The starting design was a nanobody that sat against the strands and neighbouring loops of a cupin type-2 domain-containing protein, using all three CDRs and part of its framework.

Target sequence: MPDNLFTALPALDPQAAEQFDDLLRRPGLRIERIVSSGQASPPDFWYDQDEGEWVVVLSGSAGLRLEHEAEPRVLRPGDHLDIPPNCRHRVEWTEAGVTTVWLAVFYDA

Starting nanobody: QLQLVESGGGLVQAGGSMRLSCAASKNIVHFGLGWHRQAPGKQRELVAKIANKDPDYADSVKGRFTISRDNTKNTVYLQMNSLKVEDTAVYYCAAWSYHYPPAYWGQGTQVTVSS

Co-folded model of the target and the binder:
């Protein structure tokens, strides 16, 4: 039976940690499901990683801020974004009261 | 959920060097990582932490210890140089979620510095 990215979702709880599920790991490549429910990056926190990250929102919505851009990018279902290696970014918001499911692909620089 | 396993501890002479490793069971990009230590009869204290590429050190180890992470290997390291007898402790790997800070801890590895 095929695995499904929309099953086994946690209850809505913005005070809990986001859920991170490893889906596939190969040399130079990792694929992960991320589940959010209103969590956002702490004040003044920026991700800054050597790996590139391609991400798509499959359900819900989020605001993702790249440091060099003036406005967050709003990602709705089907929207995707390549975050190049060493591109500082943060999650400014994920939609409150809604489960947001992300698919993330991490790739070597 | 996240499991941490330390390695690399042991006996070393004062002035010597040692590298600790901590293997994580999941992608560490989502976590800050750090090392704490507990000497006999003392409280556990922060030694070094790293959020992304931004390390921070306790004053007692600055210039001697270097924390680093390799996200592709799910591993964090502590390079300890110019070791002193007062560095003797059990060293614990720790991780925290950036969004919600549950702490995750390893079992610890003993470092003993002899004169």
């Amino acid at each position: 039976m095929p695995d499904n990215l929309f099953t086994a979702l946690p209850a809505l709880d913005p005070q809990a940690a986001e859920q991170f599920d490893d889906l596939l790991r190969r040399p130079g490549l990792r694929i992960e499901r991320i589940v959010s429910s209103g969590q956002a990056s702490p004040p003044d926190f920026w991700y800054d990683q050597d790996e590139g990250e391609w991400v798509v929102v499959l359900s819900g919505s989020a605001g993702l801020r790249l440091e060099h851009e003036a406005e967050p990018r709003v990602l709705r279902p089907g929207d995707h974004l390549d975050i190049p290696p060493n591109c500082r970014h943060r999650v400014e918001w994920t939609e409150a009261g809604v489960t947001t499911v992300w698919l993330a692909v991490f790739y070597d620089a | 959920q996240l499991q941490l396993v330390e390695s690399g501890g042991g006996l070393v002479q004062a002035g010597g060097s040692m590298r600790l490793s901590c293997a994580a069971s999941k992608n560490i990009v989502h976590f800050g990582l750090g090392w704490h230590r507990q000497a006999p009869g003392k409280q556990r204290e922060l030694v070094a932490k790293i959020a992304n590429k931004d390390p921070d050190y306790a004053d007692s180890v600055k210039g001697r210890f270097t924390i680093s992470r390799d996200n592709t290997k799910n591993t964090v390291y502590l390079q300890m140089n110019s070791l002193k007898v007062e560095d003797t402790a059990v060293y614990y790997c720790a991780a925290w979620s950036y969004h919600y800070p549950p702490a995750y801890w390893g079992q610890g590895t003993q470092v003993t510095v002899s004169s």

All structures and binding outcomes here were predicted by a model, not measured. Numbering is sequential along each chain and follows no antibody scheme.

CDR1 lay across the target's strands near Phe20, Arg30, Glu32 and Phe106. CDR2 met the target loop from Trp46 to Asp50, while CDR3 reached target Gln15, Glu18 and the stretch from Gln39 to Tyr47. Framework residues Asn71, Thr72 and Asn74 added hydrogen bonds.

## Variant 1: positions 53 and 99

Mutating Lys53 to His in CDR2 and His99 to Trp in CDR3 greatly reduced predicted binding. Lys53 had formed salt bridges with target Asp48 and Asp50, and His99 had hydrogen-bonded to target Glu18. The variant could not be placed reliably, leaving each mutation's share of the loss unclear.

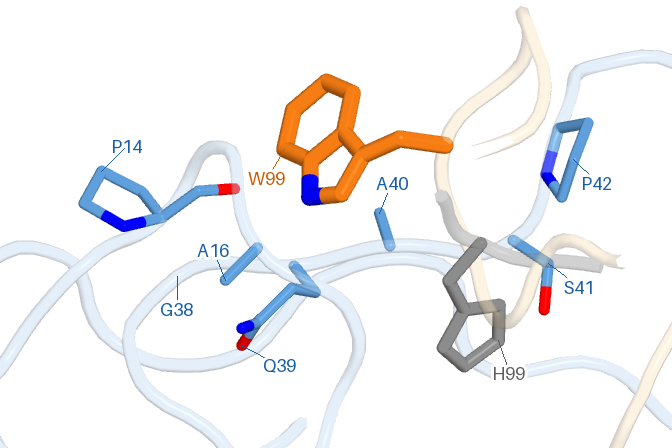
His99 to Trp near target Gln39, Ala40 and Ser41, with the old side chain gray, the new one orange and target residues blue. Here and below, any dashes link polar atoms that lie close in one sampled model; the discussion ignores those that don't recur across predictions.

## Variant 2: position 30

His30 to Thr in CDR1 was far inferior to the start by the score. Histidine had rested against target Phe20 and Ile34 and hydrogen-bonded to Glu32. No dependable complex emerged, but threonine may be too short to reach that acidic partner.

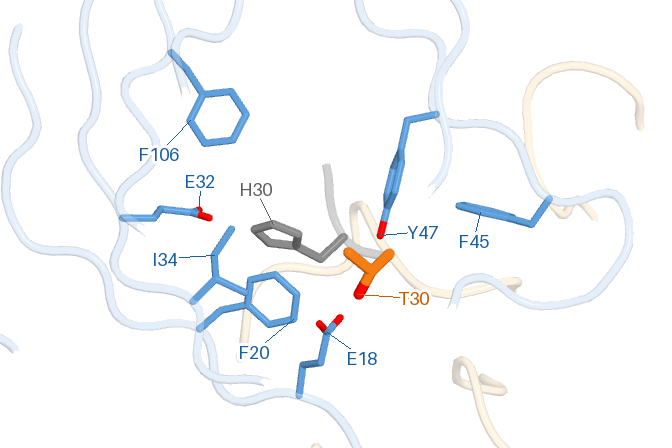
His30 to Thr among target Phe20, Glu32 and Ile34.

## Variant 3: positions 29 and 98

Val29 to Ala in CDR1, with Tyr98 to Arg in CDR3, sharply reduced predicted binding. Val29 had touched target Gln49 and Phe106, and Tyr98 had leaned on target Pro42, Phe45 and Tyr47. Both mutations plausibly cost nonpolar contact, although the new arrangement was uncertain.

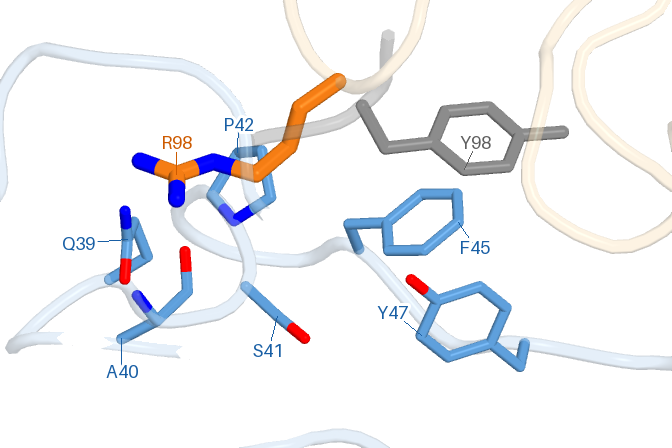
Tyr98 to Arg, overlaid on the earlier design's pose, beside target Pro42, Phe45 and Tyr47.

## Variant 4: positions 98 and 100

The CDR3 pair Tyr98 to Leu and Tyr100 to His was inferior to the start by the score. Tyr98 had met the rings of target Phe45 and Tyr47, and Tyr100 had touched target Gln15. Leucine may cover those rings less well, but the mutations were not separated and their new contacts were unresolved.

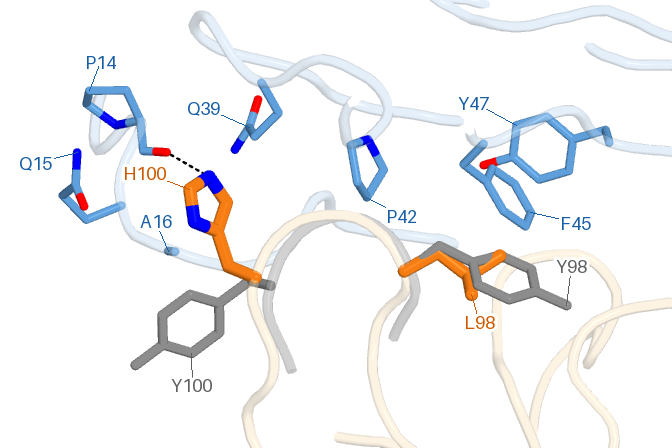
Tyr98 to Leu and Tyr100 to His, with target Gln15, Pro42, Phe45 and Tyr47.

## Variant 5: position 52

With Asn52 to Asp in CDR2, predicted binding was much reduced. Asparagine had hydrogen-bonded to the backbone of target Trp46 and Asp48. Aspartate has a similar shape, but its side chain lacks a hydrogen-bond donor and would bring negative charge to an acidic loop. Either could explain why the model found no convincing fit.

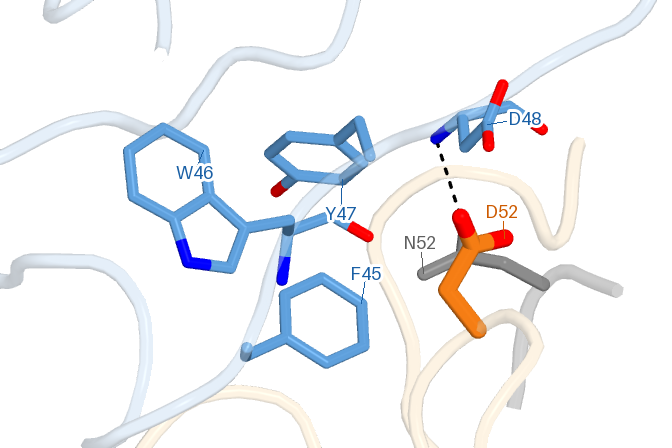
Asn52 to Asp beside target Trp46, Tyr47 and Asp48.

## Variant 6: position 26

Lys26 to Arg in CDR1 was far inferior by the score. Lysine had hydrogen-bonded to the backbone of target Phe20. Since arginine keeps the charge, the shape of the side chain's tip may matter here, though there was no reliable structure to confirm it.

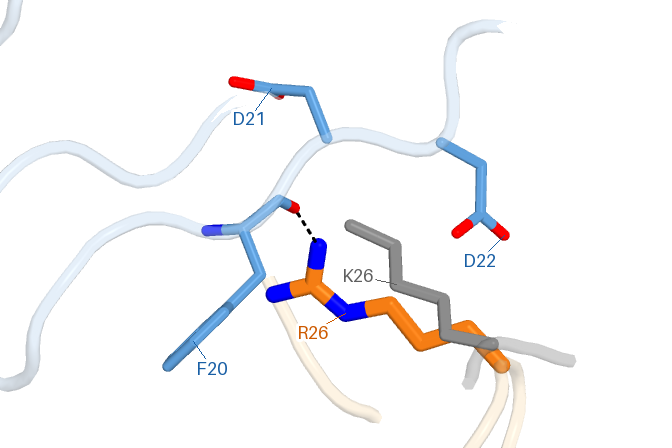
Lys26 to Arg alongside target Phe20, Asp21 and Asp22.

## Variant 7: positions 30 and 100

Combining His30 to Phe in CDR1 with Tyr100 to Gln in CDR3 strongly reduced predicted binding. Phenylalanine cannot replace histidine's hydrogen bond to target Glu32, and glutamine removes the ring that had met target Gln15. The binder's placement was uncertain, and either mutation could have contributed.

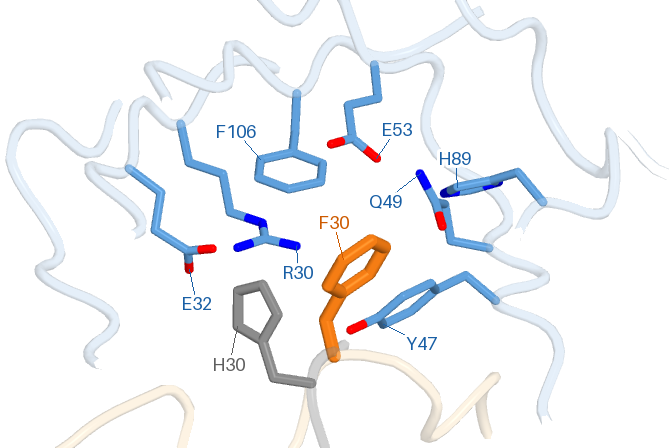
His30 to Phe near target Glu32, Tyr47, Glu53 and Phe106.

## Variant 8: position 53

On its own, Lys53 to Ser in CDR2 was far inferior by the score. Lysine had paired with target Asp48 and Asp50 and hydrogen-bonded to Asn86. The variant had no well-defined pose, but a short, neutral serine presumably could not serve this acidic patch. The start remained the best design so far.

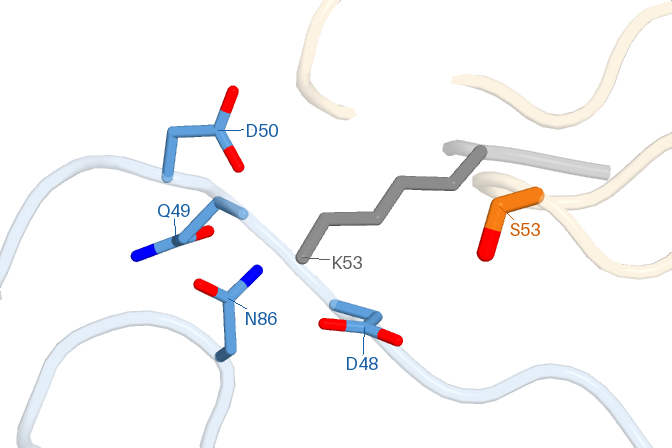
Lys53 to Ser with target Asp48, Asp50 and Asn86.

## Variant 9: positions 31 and 100

Phe31 to Tyr in CDR1 and Tyr100 to Leu in CDR3 together improved predicted binding. Phe31 had made no consistent contact, whereas Tyr31 rested on target Phe20. Leu100 met target Ala16 and Gln39 in place of Gln15, while binder His99 lost its contact with Gln39. A better fit at either position could account for the gain, and both mutations were carried forward.

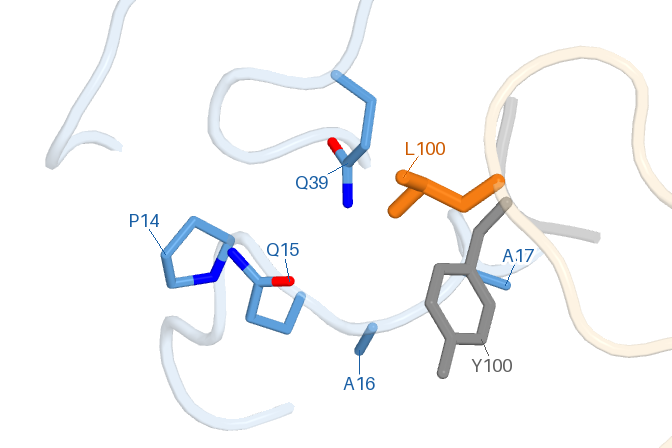
Tyr100 to Leu near target Gln15, Ala16 and Gln39.

## Variant 10: position 103

Adding Ala103 to Phe in CDR3 gave a variant superior by the score to the best design so far, and it was kept. Neither residue consistently touched the target, although framework Asn71 gained a hydrogen bond to target Glu51. The effect may be indirect, as local contacts did not explain it.

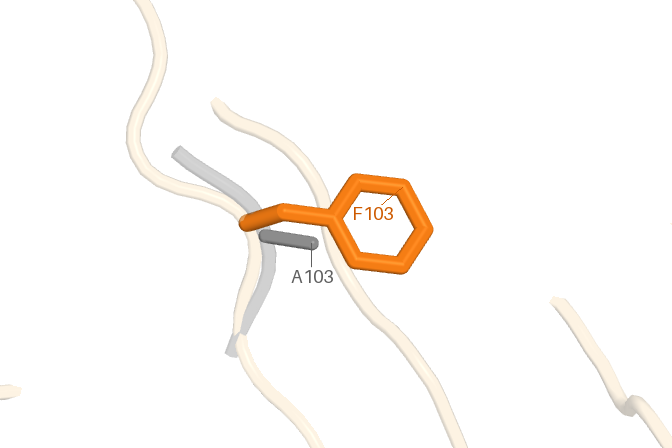
Ala103 to Phe, with no target residue close enough to be drawn.

## Variant 11: positions 27 and 30

Two CDR1 mutations, Asn27 to Tyr and His30 to Phe, greatly reduced predicted binding relative to variant 10. Asn27 had lain against target Arg30, and His30 had bonded to target Glu32. Added bulk or the missing hydrogen bond could be responsible, but the complex was too uncertain to tell.

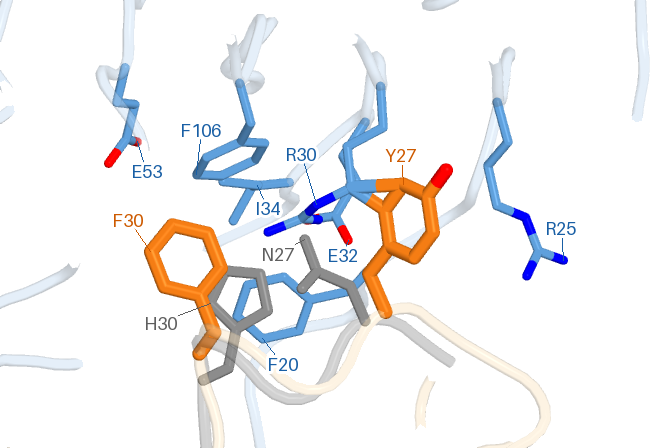
Asn27 to Tyr and His30 to Phe, with target Phe20, Arg30 and Glu32.

## Variant 12: position 100

Reverting Leu100 to Tyr in CDR3 was inferior by the score. In variant 10, leucine had touched target Gln15 and Gln39, while tyrosine lay along Gln15, Ala16 and Ala17. Binder Thr72 gained contact with target Glu51, but Tyr31 left target Phe20, and hydrogen bonds to target Arg30 and Ser41 disappeared. Leucine thus mattered in its own right, perhaps by letting the rest of the binder settle better.

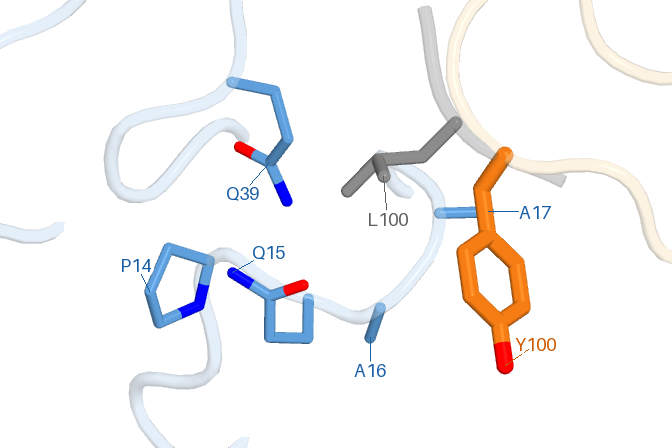
Leu100 to Tyr beside target Gln15, Ala16, Ala17 and Gln39.

## Variant 13: position 30

His30 to Leu in CDR1 left predicted binding much reduced. Leucine might suit target Phe20 and Ile34, which histidine had touched, but it offers no polar group to Glu32. That reading rests on chemistry, since no trustworthy pose was obtained.

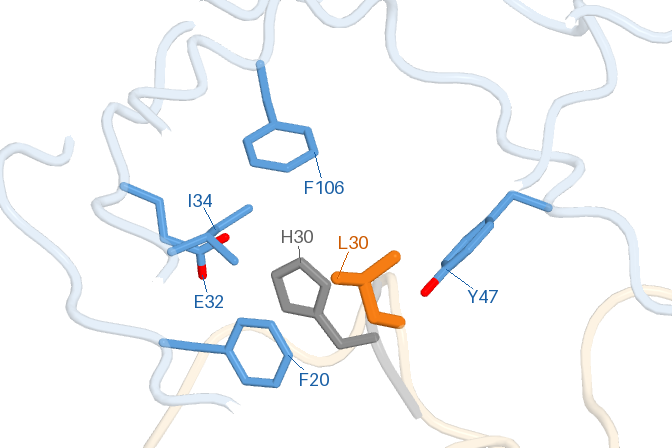
His30 to Leu, overlaid on the earlier design's pose, near target Phe20, Glu32 and Ile34.

## Variant 14: position 30

His30 to Met was far inferior by the score to variant 10, which stayed the best design so far. Methionine is flexible but cannot donate histidine's hydrogen bond to target Glu32. Its contacts were unresolved, though the result again suggested that nonpolar bulk was not enough.

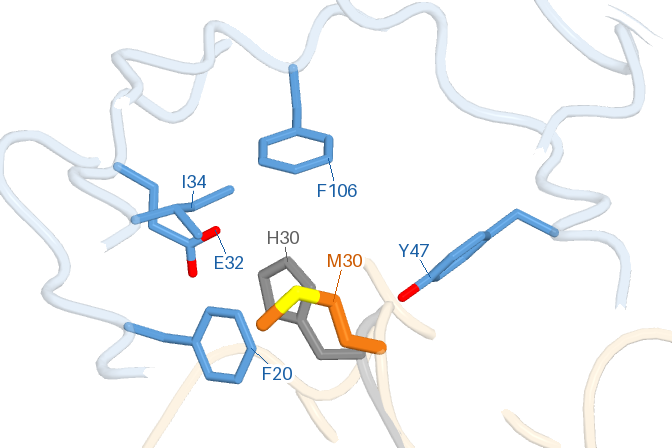
His30 to Met, overlaid on the earlier design's pose, with target Phe20, Glu32 and Phe106.

## Variant 15: positions 30 and 102

With His30 to Lys in CDR1 and Pro102 to Val in CDR3, predicted binding was improved, and both were retained. Lys30 gave up target Glu32 and Ile34 but ran along target Phe20, Tyr47 and Phe106, hydrogen-bonded to Gln49 and His89, and formed a salt bridge with Glu53. Val102 touched target Ala17, as proline had, and the backbone of binder Asn27 gained a hydrogen bond to target Asp22.

Lysine's long hydrocarbon stem and charged tip appear well suited to an aromatic site that ends in an acid. Neither mutation was tested alone, however, so the gain belongs to the pair.

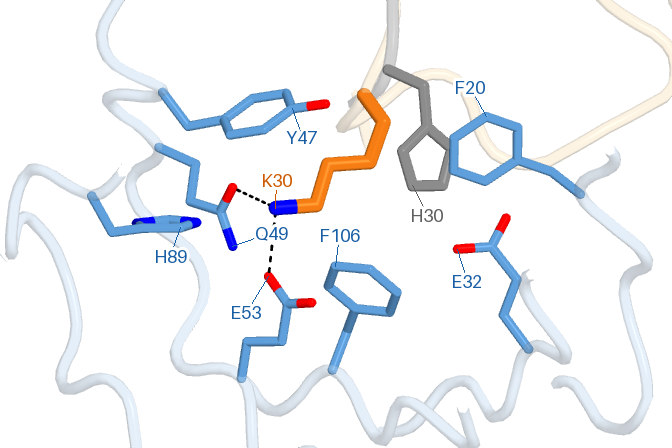
His30 to Lys among target Phe20, Tyr47, Gln49, Glu53 and His89.

## Variant 16: positions 30 and 99

Lys30 to His in CDR1, with His99 to Trp in CDR3, was inferior to variant 15 by the score. His30 hydrogen-bonded to target Glu32 and Tyr47 but lacked the salt bridge to Glu53. Trp99 spread over target Ala17, Glu18 and Ala40 through Pro42, without histidine's hydrogen bonds. Lost polar contacts at either site could explain the decline.

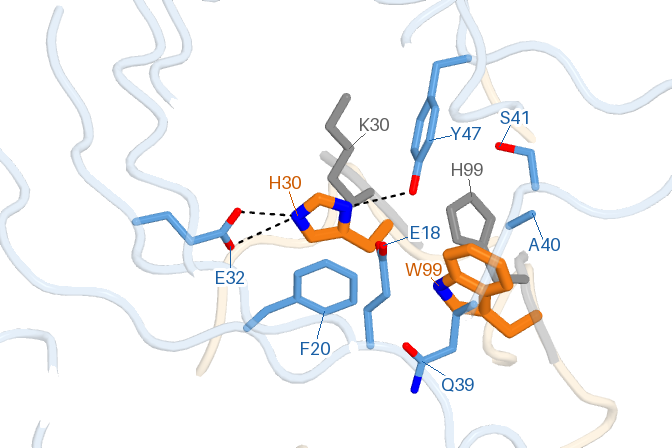
Lys30 to His and His99 to Trp, with target Glu18, Phe20, Glu32 and Tyr47.

## Variant 17: position 99

His99 to Trp alone greatly reduced predicted binding against variant 15. Histidine had hydrogen-bonded to target Glu18, Ser41 and Tyr47. Tryptophan occupied much the same site but kept only the bond to Tyr47, which suggests that a small polar ring fits better. The contacts did not explain why the loss was milder when Lys30 to His accompanied it.

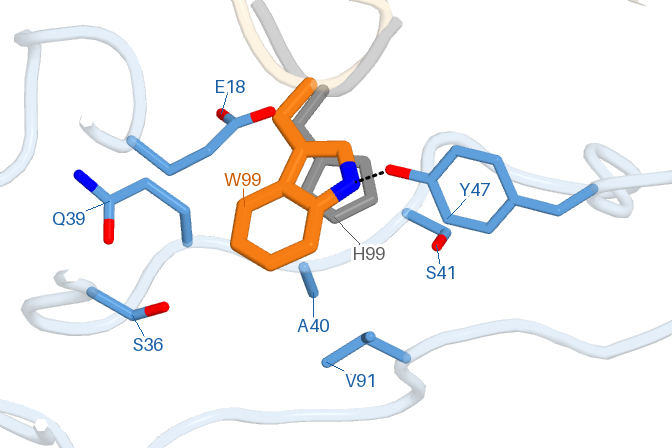
His99 to Trp among target Glu18, Ser41, Tyr47 and Val91.

## Variant 18: positions 99 and 100

In CDR3, His99 to Trp plus Leu100 to Gly was far inferior by the score to the best design so far. Trp99 touched only target Gln39, and glycine lost leucine's contacts with target Gln15 and Ala16. New contacts between binder Asn27 and target Glu32 apparently did not compensate.

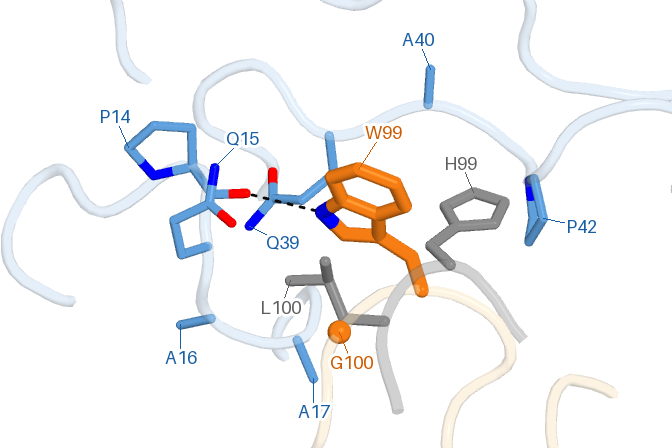
His99 to Trp and Leu100 to Gly near target Gln15, Ala16 and Gln39.

## The best design and the target's preferences

Variant 15 was the best overall, far superior to the start by the score and with a confidently modelled interface. It carried His30 to Lys, Phe31 to Tyr, Tyr100 to Leu, Pro102 to Val and Ala103 to Phe.

Final nanobody: QLQLVESGGGLVQAGGSMRLSCAASKNIVKYGLGWHRQAPGKQRELVAKIANKDPDYADSVKGRFTISRDNTKNTVYLQMNSLKVEDTAVYYCAAWSYHLPVFYWGQGTQVTVSS

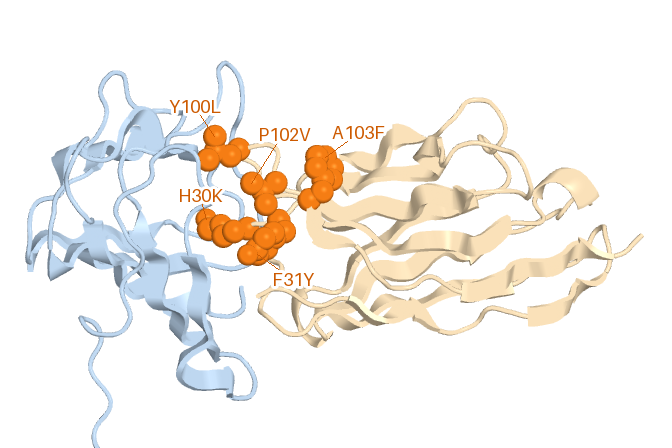
The final complex, with the target pale blue, the binder pale orange and side chains that differ from the start as orange spheres.

The predictions favored a binder that met this target's acidic groups with well-placed charges and hydrogen-bond donors: Lys53 at target Asp48 and Asp50, His99 at target Glu18, and Lys30, introduced with Val102, at target Glu53. They also favored keeping Lys26 and Asn52 against the target's backbone, where even the similar arginine and aspartate, respectively, were costly.

Around these polar anchors, the preferred design set Val29, Tyr31 and Tyr98 against target aromatic rings, though none of these was tested alone. Leucine was favored over tyrosine at binder position 100, and phenylalanine over alanine at 103. The predictions argued against short or nonpolar side chains at binder position 30, loss of the positive charge at 53, and a bulky tryptophan at 99.